The starting design was a 117-residue nanobody (VHH) against a YolD-like family protein from Ammoniphilus oxalaticus. All structures and binding changes described here were predicted by computation, not observed in experiments.

Target sequence: MIKDRGNIKWTSMMLAEHRGLLQQLEESARDVNPPVKSAEELAELAEQAAWALEQRRIVTISYWQNKRKQTTSGLIKQIDRRTQALMIVTECGGVSWIAAKTIFSFE

Starting nanobody: QVQLQESGGGLVQPGGSLRLSCAASGFTFSKYYMRWYRQAPGEEREFVAFIGSSGSFINYADSVKGRFTISRDNGKNTLYLQMNSLKPEDTAVYFCVASNLDLDSSWGQGTQVTVSS

Co-folded model of the target and the binder:
């Protein structure tokens, strides 16, 4: 198998490598840029988070992770001011820390 | 020093209206988010309304939605609560509350609202 010097083997390896590059290009075409927020927008988001924490409201957060838009829902249990991150606890008890700068929206 | 002075409370009949004001001084009002809380005798303090520092994010307790309106004038360093269609259960001391993103809260002395026929 590996010692086939014919054009078929080399062409097959070229096609597989080409197919891999096309898959990488297709995946990167679906990449989402992280949100860009002004200092005023980050402050308003932090105020909304402070309200939701204070009122123990379930929120739905849309955020950027791994070049994609992600969504999670739960209660805000902590706001870490040093890292500017929110601790979200889902109904199933899962815990996520989400950096405020990655948040697209929050309801 | 953060200073908050509520005014505009009083006695009103059911169905009536009142407008509360909270004059703020001693801090940069426009950088603080503001709330109204109330406390009836023998009860714990209850959230009424929230307004963000710019005035664009607003929320209410379910019990007051549609009847109360929170607003602020950052040029006058004043927070407002317009209360319409007042009910006896709205009887309470109303507190103006100021916080910044460091989560320090400052409370006013409160103003009494009494709704009674």
């Amino acid at each position: 198998m590996i010692k086939d010097r014919g054009n078929i083997k080399w062409t097959s390896m070229m096609l597989a490598e080409h197919r891999g590059l096309l898959q990488q290009l297709e995946e990167s075409a679906r990449d989402v840029n992280p949100p860009v927020k002004s200092a005023e927008e980050l402050a308003e988001l932090a105020e909304q988070a402070a309200w939701a924490l204070e009122q123990r409201r379930i929120v739905t957060i849309s955020y950027w992770q791994n070049k994609r838009k992600q969504t999670t829902s739960g209660l805000i249990k902590q706001i870490d001011r040093r890292t500017q991150a929110l601790m979200i606890v889902t109904e199933c008890g899962g815990v996520s820390w989400i950096a405020a700068k990655t948040i697209f929206s929050f309801e | 020093q953060v200073q908050l002075q509520e005014s505009g409370g009083g006695l009103v009949q059911p169905g009536g209206s009142l407008r509360l004001s909270c004059a703020a001084s001693g801090f940069t009002f426009s950088k603080y988010y503001m709330r109204w809380y109330r406390q009836a005798p023998g009860e714990e303090r209850e959230f009424v309304a929230f307004i963000g520092s710019s005035g664009s994010f607003i929320n209410y307790a379910d019990s007051v939605k549609g009847r109360f309106t929170i607003s602020r004038d950052n040029g006058k360093n004043t927070l407002y609560l317009q209360m319409n269609s007042l009910k006896p259960e709205d009887t309470a001391v109303y507190f103006c509350v100021a916080s910044n993103l460091d989560l320090d809260s400052s409370w006013g002395q409160g103003t009494q609202v009494t709704v009674s026929s």

Numbering runs sequentially along each chain and follows no antibody scheme. The binder lay along a helical stretch of the target. In CDR1, Tyr33 rested on target Glu47 and Ala50, and Arg35 formed a salt bridge with target Glu54. Framework Tyr37 hydrogen-bonded to target Glu54 and Gln55. Binder Phe47, Phe50, Phe57 and Asn59 surrounded target Trp51, while CDR2's Ser53 hydrogen-bonded to target Glu47. In CDR3, Leu101 covered target Ala43, Ala46 and Glu47, and Leu103 met target Ala50. This design was the first lead, and every substitution was made in the binder.

## Candidate 1

The substitutions p.Gly52Asn and p.Phe57Val changed a glycine that grazed target Glu47 and a ring lying against target Gln48 and Trp51. With both, predicted binding weakened sharply. No reliable pose emerged. Crowding at 52 or the loss of aromatic surface at 57 could have been responsible.

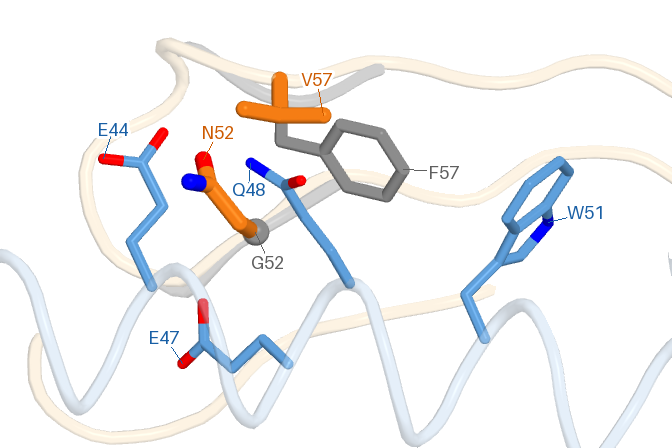
Substitutions p.Gly52Asn and p.Phe57Val, overlaid on the earlier pose near target Glu47, Gln48 and Trp51, with old side chains gray, new ones orange and target residues blue. Dashes in these pictures mark polar contacts in a single prediction; some don't hold up in repeat predictions, and the text doesn't count them.

## Candidate 2

Here p.Arg35Tyr replaced the salt-bridge partner of target Glu54, and p.Ser53Gly removed a hydroxyl bonded to target Glu47. With these applied, binding was presumably much reduced. The binder could not be placed with confidence, perhaps because both glutamates lost a polar partner at once.

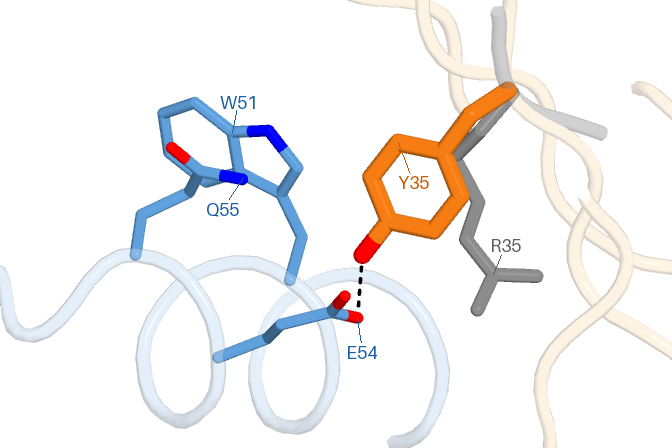
The p.Arg35Tyr site beside target Trp51, Glu54 and Gln55.

## Candidate 3

The pair p.Gly52Ser and p.Ser56Arg altered residues that only brushed target Glu47 and Glu44, respectively. This form was predicted to grip the target more tightly and became the current lead. Binder Ser52 and Ser54 both gained hydrogen bonds to target Glu44, and Leu101 reached target Arg81. Arg56 still made little contact, although its charge may have suited the acidic helix. Neither substitution was tested alone.

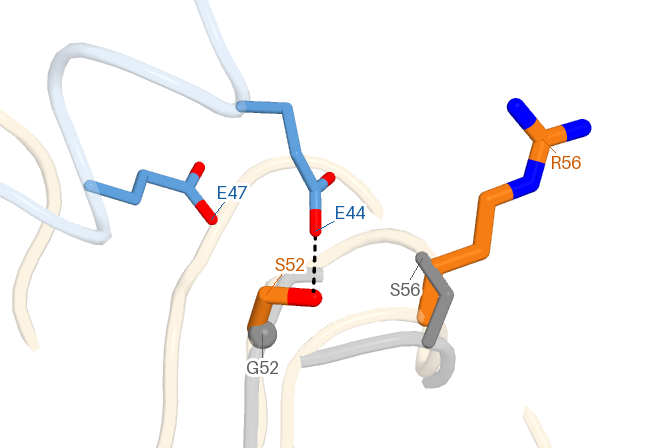
Substitutions p.Gly52Ser and p.Ser56Arg near target Glu44 and Glu47.

## Candidate 4

In the lead, Ser52 hydrogen-bonded to target Glu44, as did the backbone of Phe57, whose ring met target Gln48 and Trp51. The mutant with p.Ser52Lys and p.Phe57Arg showed greatly diminished binding in the model. Its pose was uncertain, suggesting that extra positive charge could not substitute for a close fit.

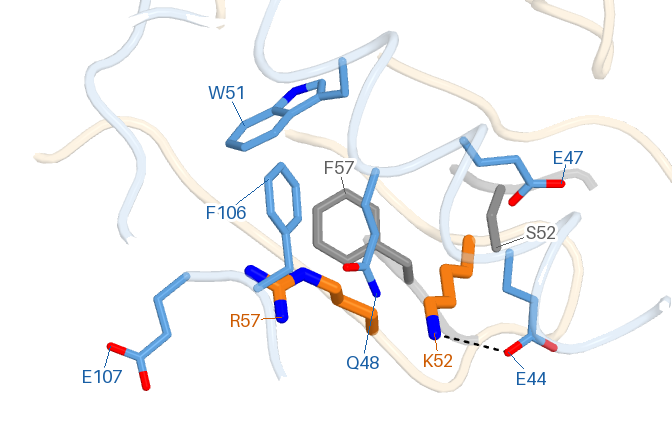
Substitutions p.Ser52Lys and p.Phe57Arg with target Glu44, Glu47, Gln48 and Trp51.

## Candidate 5

The substitutions p.Ser53Pro and p.Phe57Pro replaced residues whose backbones bonded to target Glu47 and Glu44, respectively. Once they were introduced, the predicted interaction weakened severely. No dependable pose was found. Proline lacks an amide hydrogen and restricts the backbone, so it may have disrupted both the bonds and CDR2's shape.

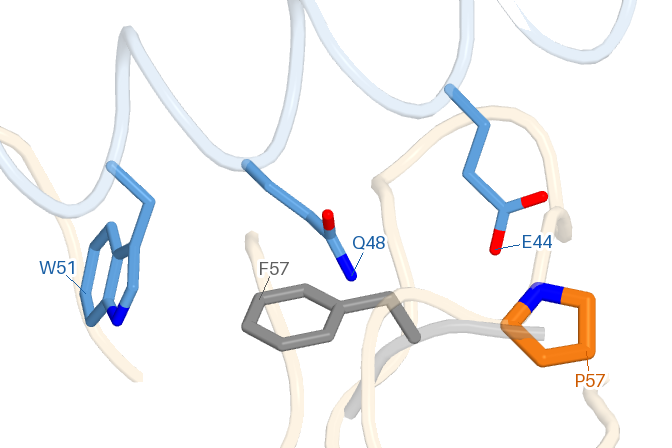
The p.Phe57Pro site near target Glu44, Gln48 and Trp51.

## Candidate 6

Ser53, which held target Glu47 through both backbone and side chain, was changed alone by p.Ser53Asp. With this substitution, computed binding fell steeply. The placement became unreliable, probably because a hydrogen-bond donor gave way to a carboxylate facing another negative charge.

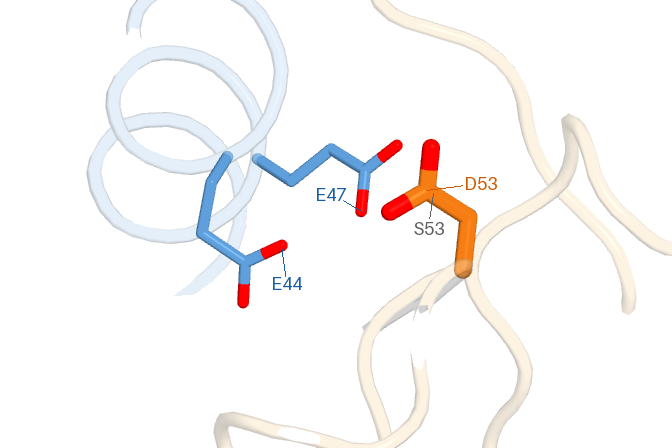
Substitution p.Ser53Asp, overlaid on the earlier pose beside target Glu44 and Glu47.

## Candidate 7

This candidate combined p.Asn59Trp, at a residue touching target Trp51, with p.Asp102Gln, at one skimming target Arg81. With both applied, expected binding was strongly reduced. The new residues kept similar contacts, but binder Phe57 lost target Trp51 and its backbone bond to target Glu44, and Leu101 lost its packing against target Arg81. The bulky indole may have displaced its neighbour, though removing the negative charge could also have mattered.

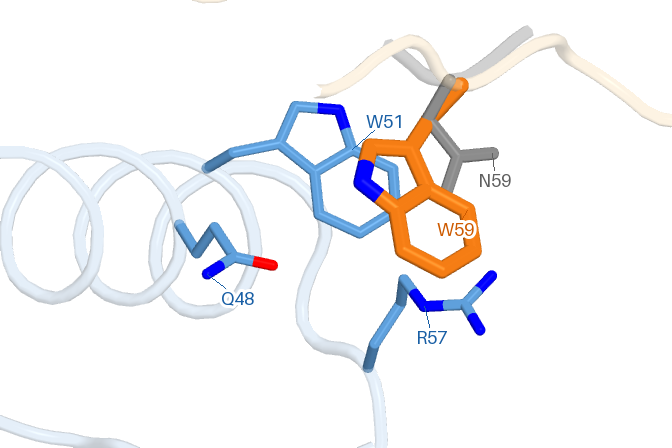
The p.Asn59Trp site with target Gln48, Trp51 and Arg57.

## Candidate 8

Substitution p.Arg35Ala removed the arginine paired with target Glu54, while p.Leu101Val shortened a residue touching target Ala46, Glu47 and Arg81. This form gripped far less tightly in the prediction. Ala35 touched target Trp51, and Val101 kept most of leucine's contacts, but binder Tyr37 lost its bond to target Glu54. Leaving that glutamate without its partners was a plausible cost, despite a new salt bridge from binder Asp102 to target Arg81.

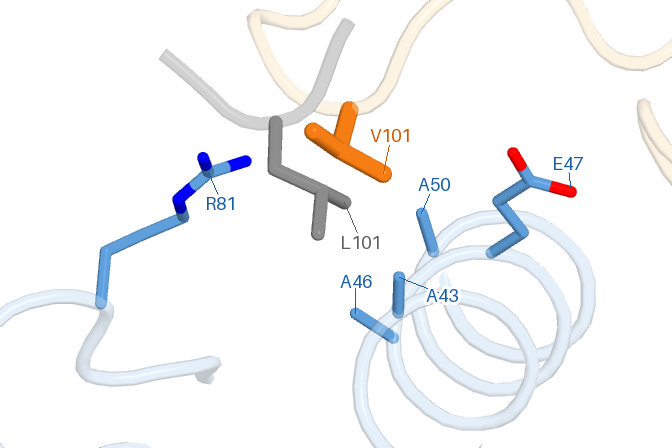
The p.Leu101Val site among target Ala43, Ala46, Glu47, Ala50 and Arg81.

## Candidate 9

With p.Ser53Gln, a longer polar side chain replaced the serine bonded to target Glu47. The mutant's modelled binding was heavily diminished. Gln53 merely leaned on that glutamate, and the pose shifted. Binder Ser52 picked up a bond to it, but Tyr37 lost its bonds to target Glu54 and Gln55. Glutamine was probably too long to reproduce serine's geometry.

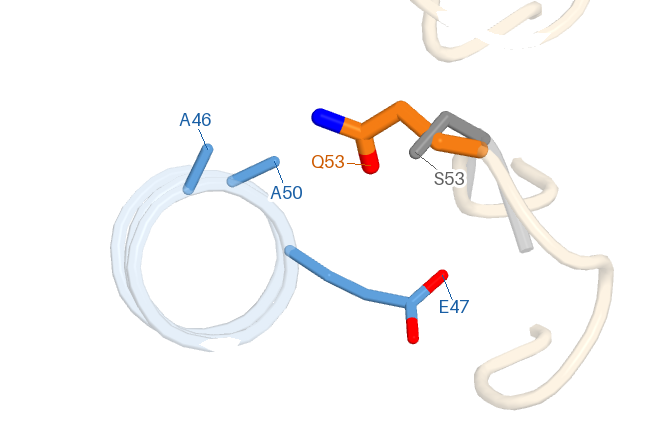
Substitution p.Ser53Gln near target Ala46, Glu47 and Ala50, with the old binder overlaid on the new pose.

## Candidate 10

Substitution p.Ser54Gly removed a side chain that hydrogen-bonded to target Glu44. Once it was introduced, the predicted interaction strengthened, and this candidate became the current lead. The backbones of binder Gly54 and Gly55 now bonded to that glutamate, although Phe57 lost its own backbone bond there and its contact with target Trp51. Glycine's flexibility probably let the turn wrap around the carboxylate.

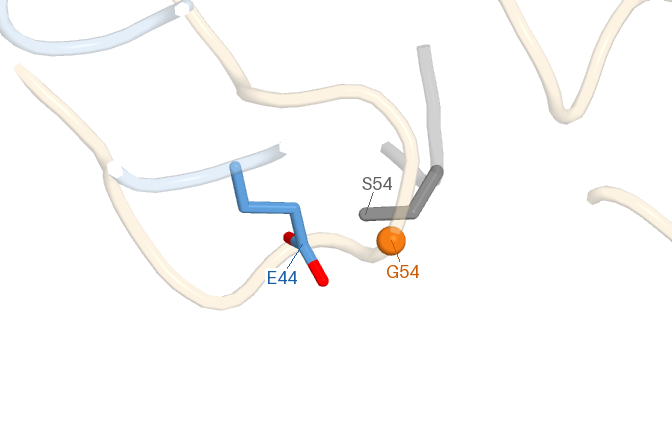
Substitution p.Ser54Gly beside target Glu44.

## Candidate 11

The CDR3 substitutions p.Asn100Thr and p.Asp104Pro changed residues with no lasting target contact. With both, predicted binding held steady, and the lead was kept. Neither new residue engaged the target. Binder Leu101 lost its contact with target Glu47 and its backbone bond to target Arg81, apparently at little cost.

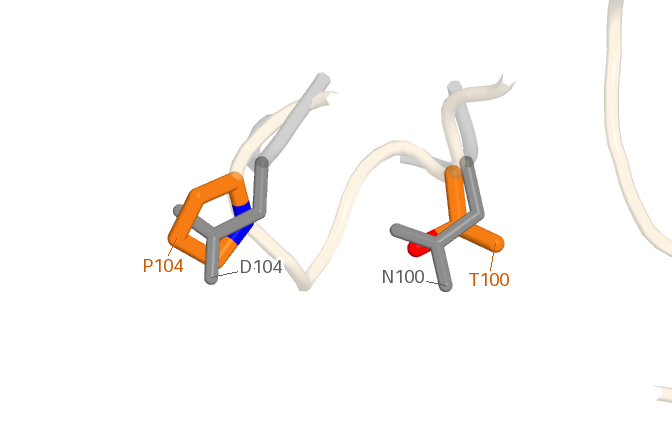
Substitutions p.Asn100Thr and p.Asp104Pro, with no target residue near enough to draw.

## Candidate 12

Here p.Phe57Leu replaced a ring lying on target Glu44, Leu45 and Gln48, and p.Leu101Ile reshaped a residue against target Ala46 and Glu47. With these applied, binding was presumably reduced. Ile101 kept those contacts and added packing against target Arg81, but Leu57 no longer reached target Leu45, and binder Asp62 lost a salt bridge to target Arg57. The smaller side chain at 57 may have covered the helix less well.

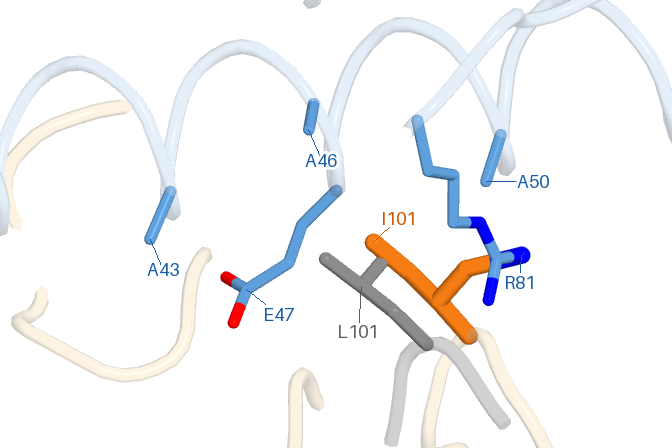
The p.Leu101Ile site among target Ala43, Ala46, Glu47, Ala50 and Arg81.

## Candidate 13

Substitution p.Ser53Lys put a positive charge in place of the hydroxyl bonded to target Glu47. This form was predicted to grip much less tightly. It yielded no trustworthy pose, suggesting that a complementary charge could not make up for excess length.

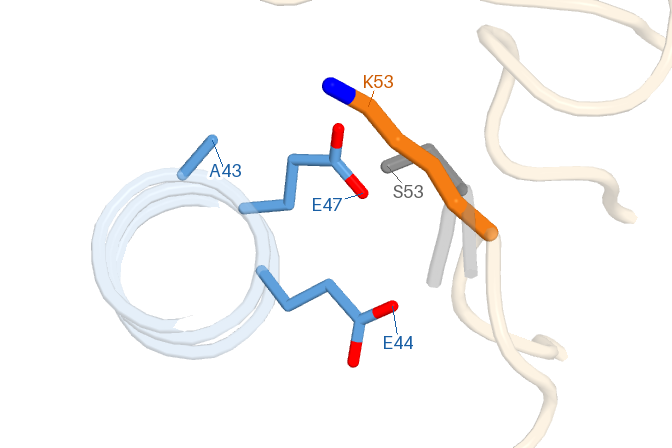
Substitution p.Ser53Lys near target Ala43, Glu44 and Glu47.

## Candidate 14

Substitution p.Ser53Ala removed only the hydroxyl that bonded to target Glu47. In this mutant, computed binding was greatly diminished. Ala53 kept the backbone bond, but binder Gly54 and Gly55 lost theirs to target Glu44, and Arg56 left target Glu41. The hydroxyl therefore seemed to position the whole turn, and small size alone was not enough.

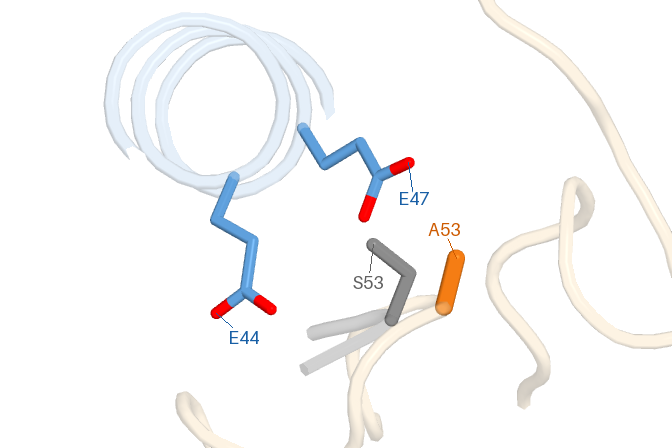
Substitution p.Ser53Ala beside target Glu44 and Glu47.

## Candidate 15

The pair p.Arg56Ser and p.Leu103Thr changed an arginine that touched target Glu41 and formed a salt bridge with target Glu44, and a leucine that grazed target Arg81. Once both were introduced, the modelled interaction weakened. Ser56 still hydrogen-bonded to target Glu44, Thr103 made no stable contact, and binder Asp62 lost its bridge to target Arg57. Losing the charge at 56 was a likely contributor.

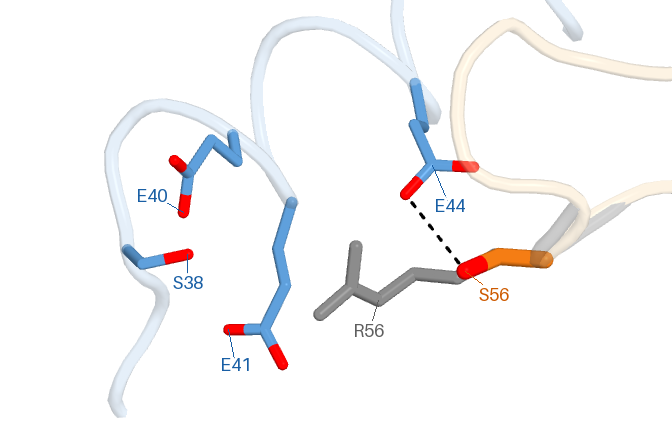
The p.Arg56Ser site near target Ser38, Glu40, Glu41 and Glu44.

## Candidate 16

Substitution p.Gly54Arg altered a glycine whose backbone bonded to target Glu44, and p.Asn59Met replaced a residue bonded to target Gln48 and touching target Trp51. With both, predicted binding weakened considerably. Arg54 kept the backbone bond and gained a salt bridge to target Glu40, but Met59 lost the bond to target Gln48, and binder Asp62 parted from target Arg57. Those losses, or a stiffer turn, may have outweighed the gain.

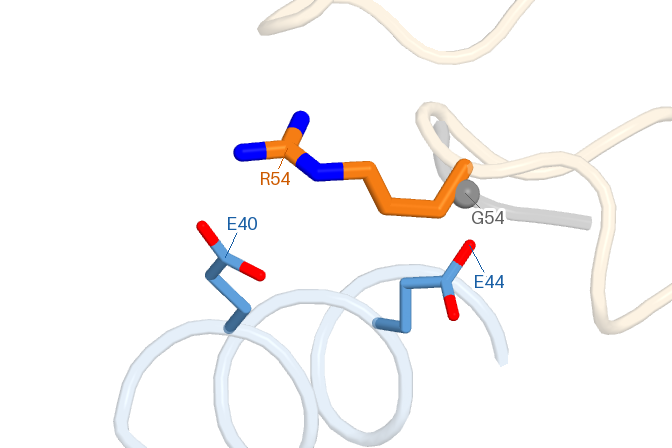
The p.Gly54Arg site beside target Glu40 and Glu44.

## Candidate 17

Here p.Ser53Tyr and p.Arg56Lys replaced the serine bonded to target Glu47 and the arginine paired with target Glu44. With these applied, expected binding was drastically reduced. The pose was left unresolved. A bulky ring at 53 was the likelier cause, given the other results there, but lysine's effect was not isolated.

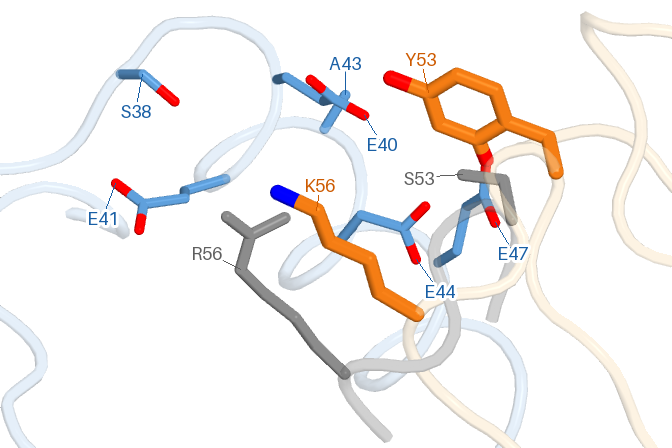
Substitutions p.Ser53Tyr and p.Arg56Lys near target Glu40, Glu41, Glu44 and Glu47.

## Candidate 18

Substitution p.Asn100Thr was tried alone, at a residue with no persistent target contact. This form was predicted to grip about as tightly as the lead, which was retained. Thr100 also stayed clear of the target, which probably explains the tolerance.

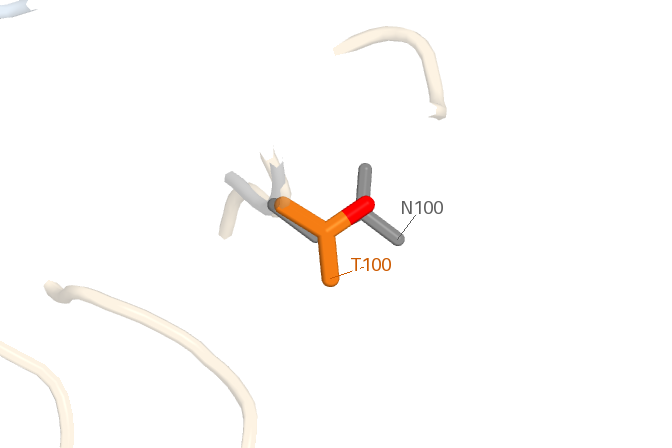
Substitution p.Asn100Thr, with no target residue near enough to draw.

## Candidate 19

Substitution p.Asp104Pro likewise changed a residue that had no steady partner on the target. The mutant's predicted binding was essentially preserved, and the lead stood. Pro104 made no lasting contact. Binder Leu101 slipped off target Glu47 and binder Lys65 approached the like-charged target Arg57, with no evident net effect.

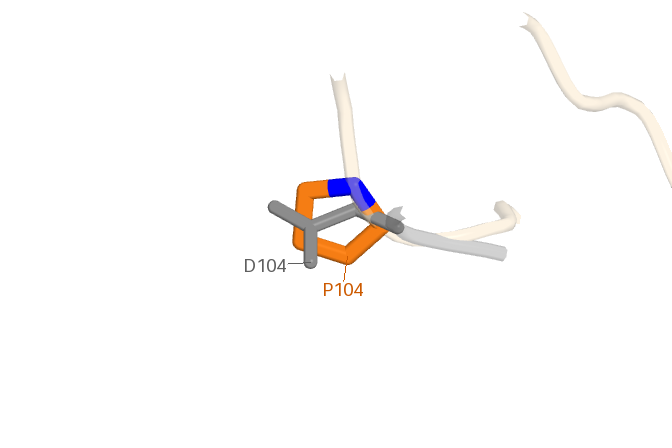
Substitution p.Asp104Pro, with no target residue close enough to show.

## The resulting design

The best design was candidate 10, carrying p.Gly52Ser, p.Ser54Gly and p.Ser56Arg. It had a confidently modelled interface and was predicted to bind far better than the start.

Final nanobody: QVQLQESGGGLVQPGGSLRLSCAASGFTFSKYYMRWYRQAPGEEREFVAFISSGGRFINYADSVKGRFTISRDNGKNTLYLQMNSLKPEDTAVYFCVASNLDLDSSWGQGTQVTVSS

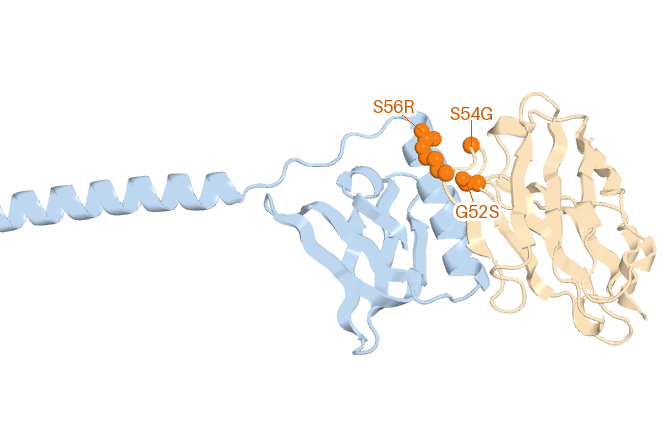
The final complex, with the target pale blue, the binder pale orange and side chains that differ from the start as orange spheres.

## What the target favored

The predictions favored a CDR2 turn fitted closely to target Glu44 and Glu47. Binder position 53 needed serine's short hydroxyl, and every replacement tried alone, whether smaller, longer or charged, fared far worse. Around target Glu44, the preferred arrangement was Ser52, flexible glycines at 54 and 55 offering their backbones, and a positive Arg56.

The best model also kept binder Arg35 paired with target Glu54, Tyr37 bonded to target Gln55, aromatic Phe47 and Phe50 on target Trp51, and Phe57 and polar Asn59 at target Gln48. Hydrophobic Leu101 covered target Ala46, while binder Asp62 and Asp102 paired with target Arg57 and Arg81, respectively. Support for these positions was less direct, since they were changed only in pairs or not at all.

Binder positions 100 and 104 tolerated the changes tried. The predictions argued against prolines or added bulk in the CDR2 turn, against giving up Arg35 or Phe57, and against adding positive charge simply because the helix is acidic.